Engineer: The target is a DUF4440 domain-containing protein from Hyellaceae: MKISDEDFNELKDLEEKLWKAETRFDKNWMNKVLSSDFFEIGRSGKTYTREMTICCEPSEIPADLPLSNFKVSLIREDIAQVTYISSVNYQDGLEKGLRSSLWSKQSGEWKLEFHQGTPLYSAE

The starting nanobody is: EVQLQASGGGLVQAGGSLRLSCAASRSIDDLDDSGWYRQAPGKQRELVASIRGDGITNYPDSVKGRFAISRDNAENTVYLQMNSLKPEDTAVYYCNTFYLDPLLFWGQGTQVTVSS

A model of the two together, with the target as the first chain:
């Protein structure tokens, strides 16, 4: 299946907003974007619930935008797998990660179903 | 919400011990990787201990065998036990934790001064 340019750009915009403090810590926006069954897997394999993801204190997200190597694969017309490389500039150094997100289109709106990142220790 | 309060610093004689505490505002079981760092005047901040969400610890050679990081779920606290302290361990010590990757939270520093 081939994704439309409109859906590709919308998914890219939504994913990038998750990396911007002004949207990531906007609880109303997060409640709209995250599906009711959303969960994510953290760097050590811990799982985090929808509530835990939404209810966190604002902080800086020193990530490089736009997201690198951004790809979308339509599994079905209303189900998209998004993958990319994240780059975060922590005080102690740059950390790259491989990211995977699963989005579903519900009532004409893309909702995030799942996210997982895996830190890369060797960039390149 | 994740807020960290580091404490336990002070003045100690060389060869002595100190235990630093990093109290978290949320259950320590919900936190992922945590670490202790230090920064001496004019130097860059450096890692001195880390503990992963799965409990695996790591230390640089400069403190290995002398420093130990641990967690106490009952106290919602990450500890740094520092033994056999040397004047070169003098620094401001900071704790941090990941909660949701990539979100990283830092505590305020606590001063450790080791006199000869």
């Amino acid at each position: 299946m081939k994704i439309s340019d409109e859906d590709f750009n919308e998914l890219k915009d939504l994913e990038e907003k998750l990396w911007k403090a002004e949207t990531r810590f906007d609880k109303n926006w997060m409640n709209k974007v995250l599906s009711s069954d959303f969960f994510e897997i953290g760097r050590s394999g811990k799982t985090y619930t929808r509530e835990m993801t939404i209810c966190c204190e604002p902080s800086e997200i020193p990530a490089d935008l736009p997201l690198s190597n951004f790809k979308v694969s339509l599994i079905r017309e209303d189900i998209a797998q998004v993958t990319y490389i994240s780059s975060v500039n922590y005080q102690d150094g740059l950390e790259k990660g491989l990211r995977s997100s699963l989005w579903s289109k519900q009532s004409g709106e893309w909702k995030l179903e799942f996210h997982q990142g895996t830190p890369l220790y060797s960039a390149e | 919400e994740v807020q960290l309060q580091a404490s336990g610093g002070g003045l100690v004689q060389a060869g002595g011990s100190l235990r630093l505490s990093c109290a978290a505002s949320r259950s320590i079981d919900d936190l992922d990787d945590s670490g202790w760092y230090r920064q001496a005047p004019g130097k860059q901040r450096e890692l001195v201990a880390s503990i992963r969400g799965d409990g695996i610890t790591n230390y640089p050679d400069s403190v290995k065998g002398r420093f130990a990081i641990s967690r106490d779920n009952a106290e919602n606290t990450v500890y740094l036990q520092m033994n056999s302290l040397k004047p070169e361990d003098t620094a401001v010590y900071y704790c941090n934790t990941f909660y949701l990757d990539p979100l990283l939270f830092w505590g305020q520093g606590t001063q450790v001064t080791v006199s000869s």

How does it sit, numbering sequentially along each chain rather than by antibody convention?

Analyst: All structures and outcomes here are computed predictions, which real binding may not follow. The binder's CDR3 makes most of the contact. Its F98 and L104 rest on target Y90, Y99 and L100 on target Y48, P102 on target W19, and L103 on target F25 and I61. Binder D33 and D101 form salt bridges with target R43, and D101 also with target R99.

Engineer: What about G53E with L100K? In CDR2, G53 grazes target S44, while L100 packs against target E40, Y48, T53 and C56.

Analyst: Predicted affinity decreases, so the start remains the parent. E53 forms a salt bridge with target K46, but K100 keeps only Y48 and C56, and binder Y99 loses its packing on target Y48 and M52. That looser fit may outweigh the new charge pair.

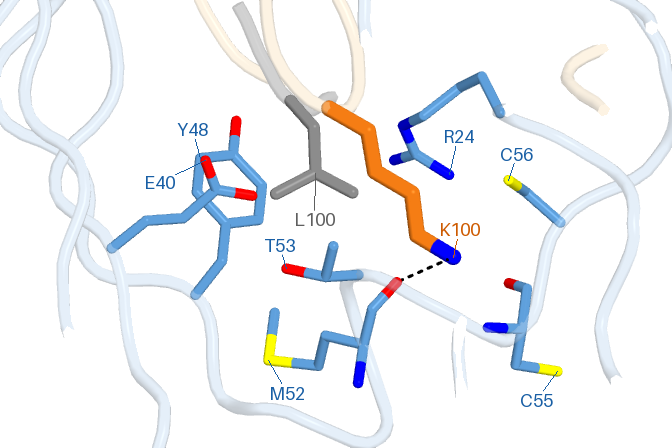
L100K near target E40, Y48, T53 and C56, with the old side chain gray, the new one orange and target residues blue. Here and below, any dashes link polar atoms that lie close in one sampled model; a bond that most other predictions lack is treated as absent in the text.

Engineer: Take D32W, D101K and F105T. In CDR1, D32 hydrogen-bonds to target R43 and S44. D101 pairs with the target arginines, and F105 touches target S59.

Analyst: This variant ranks far worse and is dropped. It has no reliable placement, so its contacts cannot be read. A lysine facing two arginines plausibly repels them, though either other edit could contribute.

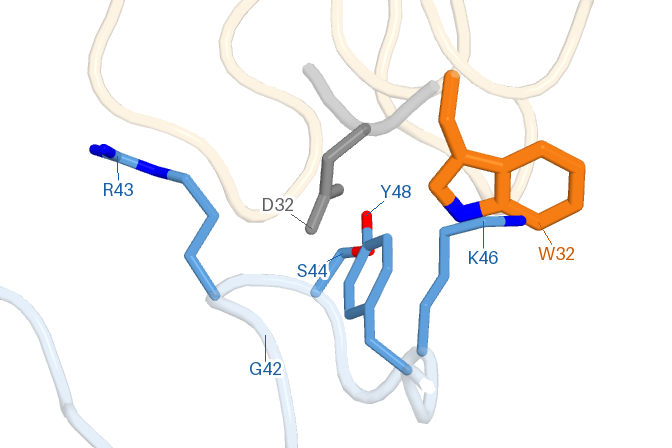
D32W, laid onto the parent's pose, near target R43, S44, K46 and Y48.

Engineer: And D33S alone, at the CDR1 aspartate paired with target R43?

Analyst: The calculation disfavors it, and D33 stays. Serine only brushes target R43 and S44. In this pose, the lost salt bridge probably matters more than the packing binder Y99 and F105 gain on target C55 and C56.

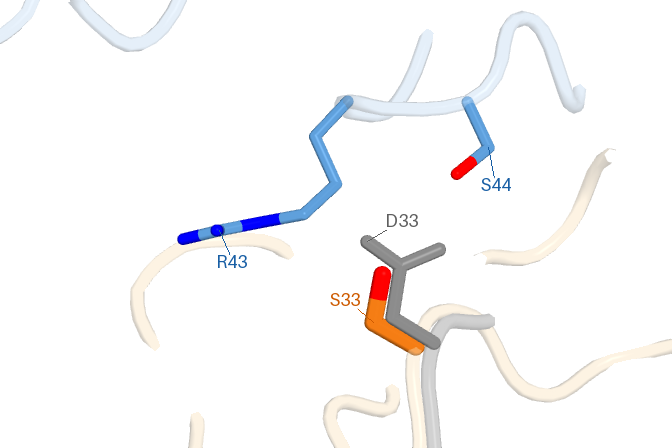
D33S beside target R43 and S44.

Engineer: How about D30F and P102R? The backbone of D30 bonds to target Y48, and the residue packs on target M52. P102 lies on target W19, its backbone bonded to target Y90.

Analyst: Predicted affinity increases, and this becomes the parent. R102 keeps both proline contacts and adds hydrogen bonds to target H115 and the backbone of L18, despite the like charge of target R99 nearby. F30 finds no stable partner. Arginine's reach is the likelier explanation, but the edits are not separated.

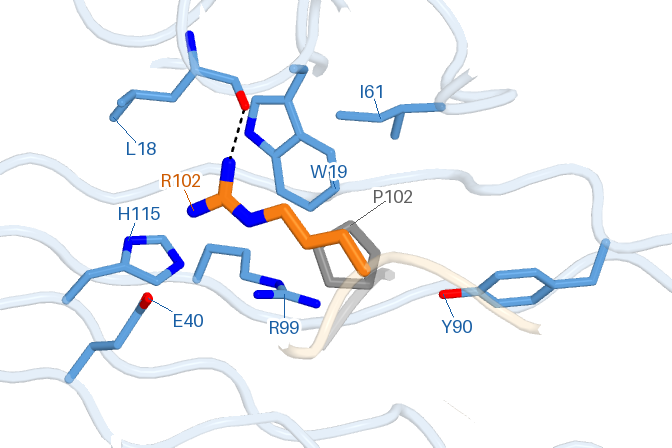
P102R among target L18, W19, Y90, R99 and H115.

Engineer: Consider R26Y, F98G and L104Y. R26 in CDR1 has no lasting contact, F98 packs on target R43 and Y90, and L104 also meets Y90.

Analyst: Predicted affinity decreases sharply, leaving the parent in place. Y26 hydrogen-bonds to target E57 and Y104 to target R43, but G98 holds nothing. Removing the ring and making the loop's base more flexible may cost more than the tyrosines add.

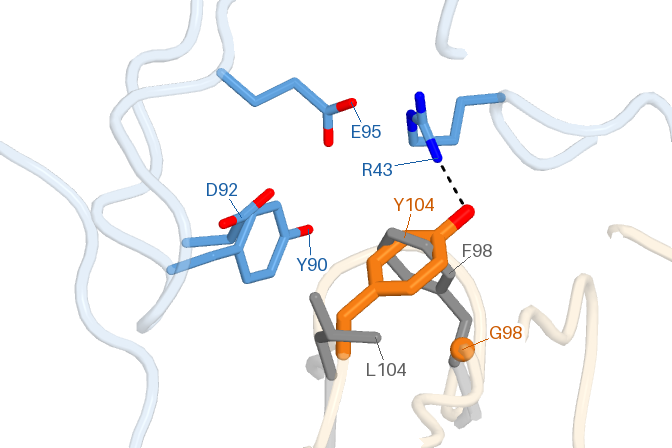
L104Y and F98G near target R43 and Y90.

Engineer: What does G53E do by itself? The glycine has no steady partner in this parent.

Analyst: It is favored by the calculation and carried forward. E53 packs against target K46. An acidic side chain plausibly suits that lysine, although no salt bridge appears here. This suggests L100K was the burden in the earlier pair, though the parent also differed.

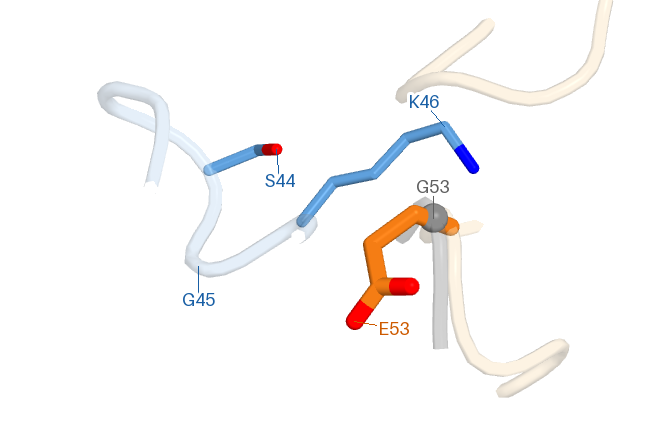
G53E beside target S44, G45 and K46.

Engineer: Now R102K, L104N and F105V, all in CDR3. R102 bonds to target L18 and H115, L104 rests on target Y90, and F105 on target S59.

Analyst: The variant ranks worse and is set aside. K102 stays on target W19 but loses the L18 and H115 bonds. N104 still meets Y90, while V105 loses contact. Positive charge alone seems a poor substitute for arginine's branched hydrogen-bonding tip, though the smaller neighbors may share the cost.

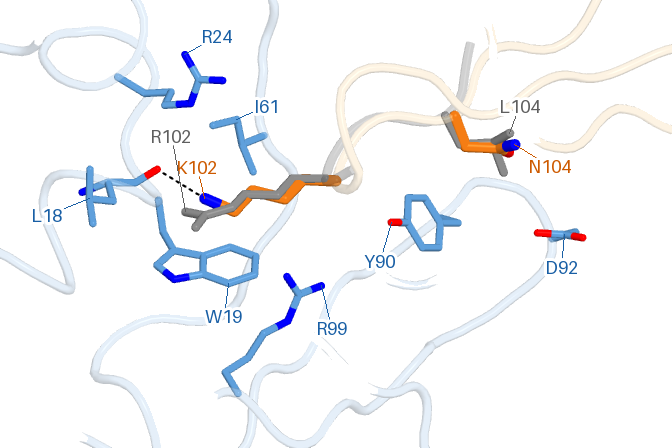
R102K and L104N near target L18, W19 and Y90.

Engineer: What of L31Y and Y99L? L31 in CDR1 just reaches target K46, and Y99 has no steady contact in this parent.

Analyst: They are strongly disfavored and not kept. Both new residues only skim the target, Y31 at K46 and Y48, and L99 at C56. Elsewhere, binder D32, D101 and L103 lose contacts. The direct contacts do not explain so large a drop, so altered loop shape is a possibility.

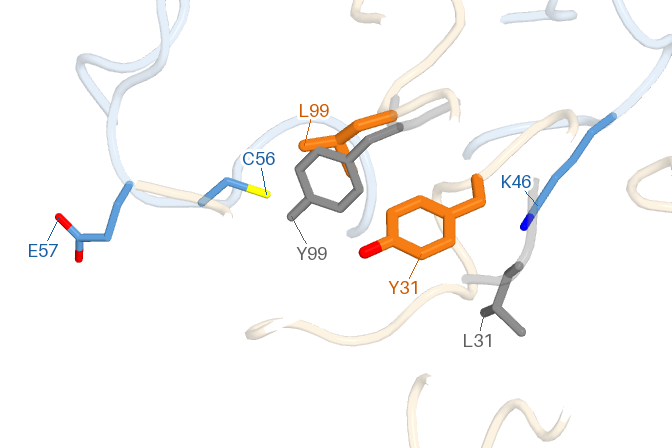
Y99L and L31Y near target K46, C56 and E57.

Engineer: Suppose F98Q comes with D101T. F98 covers target R43 and Y90. D101 has a salt bridge to target R99 and hydrogen bonds to target R43 and Y48.

Analyst: There is a large decrease in predicted affinity, so the parent holds. Q98 keeps R43 but leaves Y90. T101 bonds to target E40 and R99 but cannot form a salt bridge, and binder R102 loses its bonds to target L18 and Y90. The missing ring, the missing charge or both could be responsible.

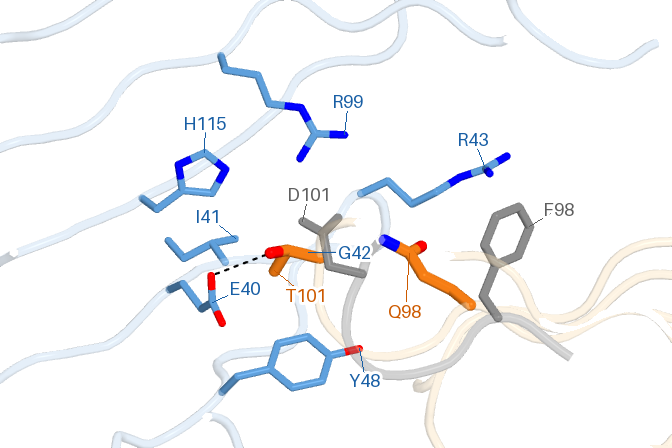
D101T and F98Q near target E40, R43, Y48 and R99.

Engineer: Then D33N, L100G and R102F? D33 now only grazes target R43 and S44, L100 packs on target Y48, and R102 has its bonds to target L18 and H115.

Analyst: This one ranks much worse and is discarded. The binder shifts, with N33 barely reaching R43 and G100 bonding through its backbone to R43 and Y48. F102 packs on target W19, I61 and R99 but cannot make arginine's side-chain bonds. Their loss may matter, as may those binder D101 gives up.

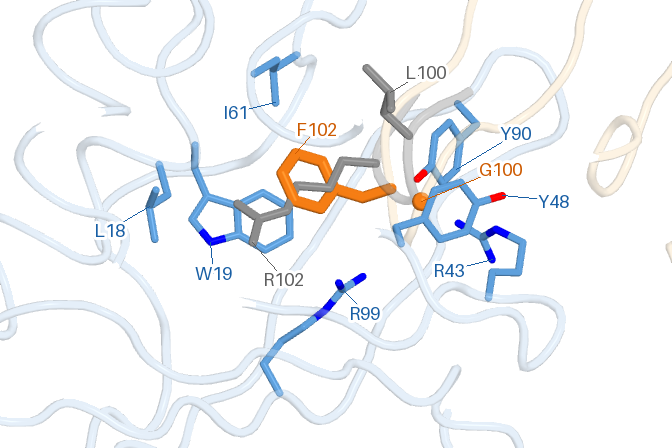
R102F and L100G near target W19, R43, Y48, I61 and R99.

Engineer: What happens with L100K alone, replacing the leucine on target Y48?

Analyst: Predicted affinity decreases steeply, and the edit is not kept. K100 packs on target Y48 and M52 without a charge partner. The pose moves, pulling binder D32 and E53 off target K46. In this parent, lysine seems to unsettle contacts well beyond its own site.

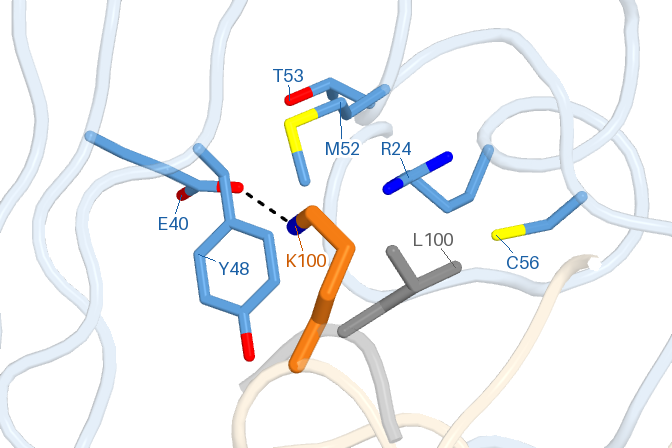
L100K near target E40, Y48 and M52.

Engineer: And L100K together with D29W and D54G? L100 sits on target Y48, while D29 in CDR1 and D54 in CDR2 have no stable contacts.

Analyst: That combination ranks better and becomes the parent. The binder repositions, with W29 packing on the target helix at E51 and M52. K100 forms a salt bridge with target E40 and a hydrogen bond with target T53, and G54 stays free. Binder D32 loses contacts, but D33 gains target Y90 and Q91. Since lysine alone was disfavored, the gain appears to need D29W, D54G or both. Tryptophan's broad surface may support the new pose.

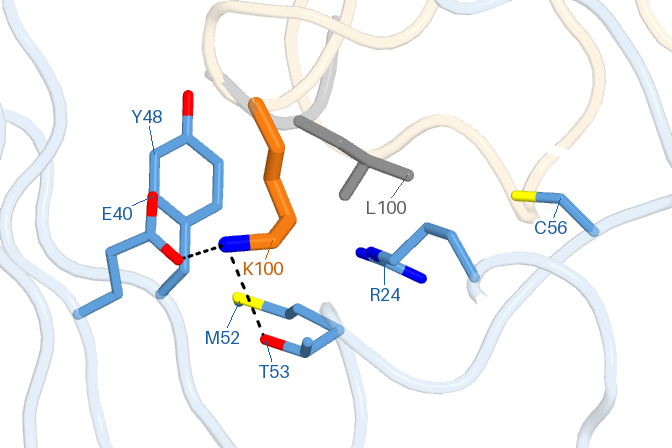
L100K among target R24, E40, Y48 and T53.

Engineer: How do D33M and K100I fare? D33 pairs with target R43 and contacts target Y90 and Q91. K100 engages target E40, Y48 and T53.

Analyst: Predicted affinity is about unchanged, and the parent stays. M33 keeps Y90 and Q91, while I100 packs on E40, Y48 and T53. Both salt bridges go, but binder E53 switches from target K46 to R43, perhaps covering for the lost aspartate.

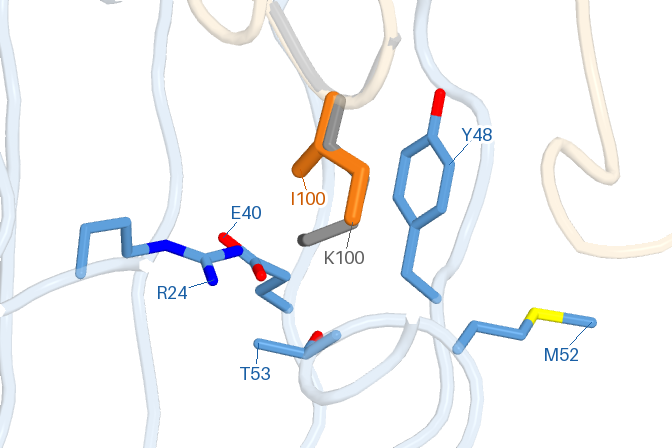
K100I near target E40, Y48 and T53.

Engineer: What if K100G removes that side chain, with its salt bridge to target E40, altogether?

Analyst: It ranks about level with the parent, which is retained. G100 hardly touches target Y48. Lysine's contacts apparently bring little net benefit, perhaps offset by the like charge of target R24 and the cost of shedding water.

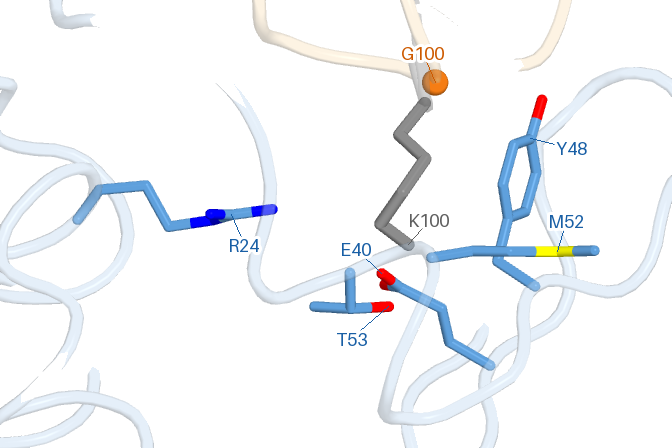
K100G near target R24, E40 and Y48.

Engineer: Take R52W and K100L. R52 in CDR2 forms salt bridges with target D92 and E95, and K100 with target E40.

Analyst: The calculation disfavors this heavily, so neither is kept. W52 has no steady contact, and L100 packs only on target Y48. The pose shifts and binder W29 leaves its helix. Given that glycine and isoleucine are tolerated at 100, losing R52's charge pairs is the likelier cause.

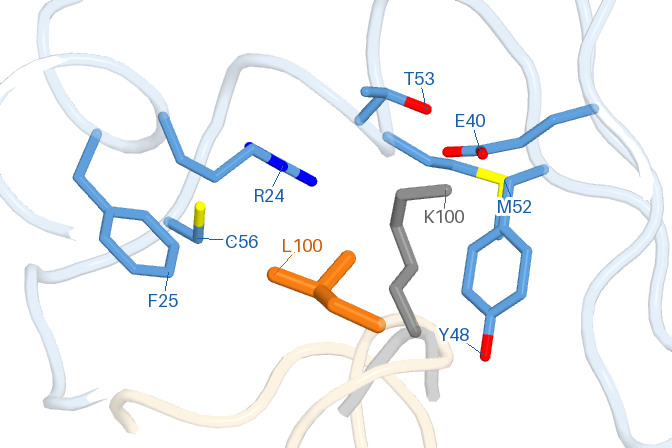
K100L near target E40, Y48 and T53.

Engineer: What about S34R with K100E? S34, in CDR1, brushes target Q91, and K100 lies between target E40 and R24.

Analyst: Predicted affinity decreases, and the parent stands. R34 still only brushes Q91. E100 pairs with R24 but presses against the like-charged E40, and binder Q3, D33 and Y37 lose packing. Either that repulsion or arginine's bulk could be the cause.

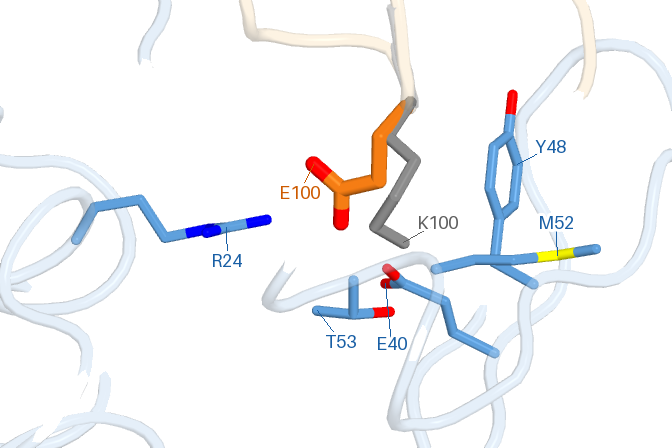
K100E near target R24, E40 and Y48.

Engineer: Which design comes out best overall?

Analyst: The one carrying D29W, D30F, G53E, D54G, L100K and P102R. It ranks far better than the start, with a confidently predicted interface: EVQLQASGGGLVQAGGSLRLSCAASRSIWFLDDSGWYRQAPGKQRELVASIREGGITNYPDSVKGRFAISRDNAENTVYLQMNSLKPEDTAVYYCNTFYKDRLLFWGQGTQVTVSS

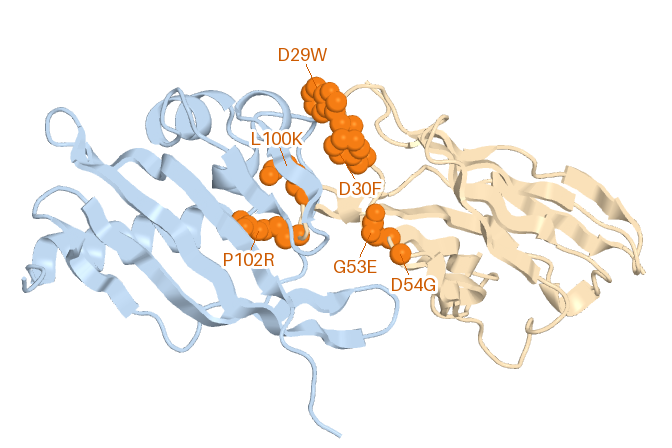
The whole final complex, with the target pale blue, the binder pale orange and side chains that differ from the start as orange spheres.

Engineer: What does this target want from a binder?

Analyst: The predictions favor a CDR3 with aromatic F98 on target Y90, acidic D101 by target R43 and R99, and R102 reaching target L18 and H115. Hydrophobic L103 and F105 cover target F25, and Y99 lies on target Y48. Around that core, they favor aromatic W29 and F30 near target M52, basic R52 facing target D92 and E95, and acidic E53 by target K46. Much of this rests on combined edits, so individual contributions are uncertain.

Positions 33 and 100 depend on the pose. Serine at 33 is disfavored in the starting pose, while methionine is tolerated in the final one. Lysine at 100 is disfavored without the edits at 29 and 54, and with them glycine does about as well. The predictions argue against variants that remove the ring at 98 or 99, the acid at 101, or the arginine at 52 or 102, and against placing an acid next to target E40 at position 100.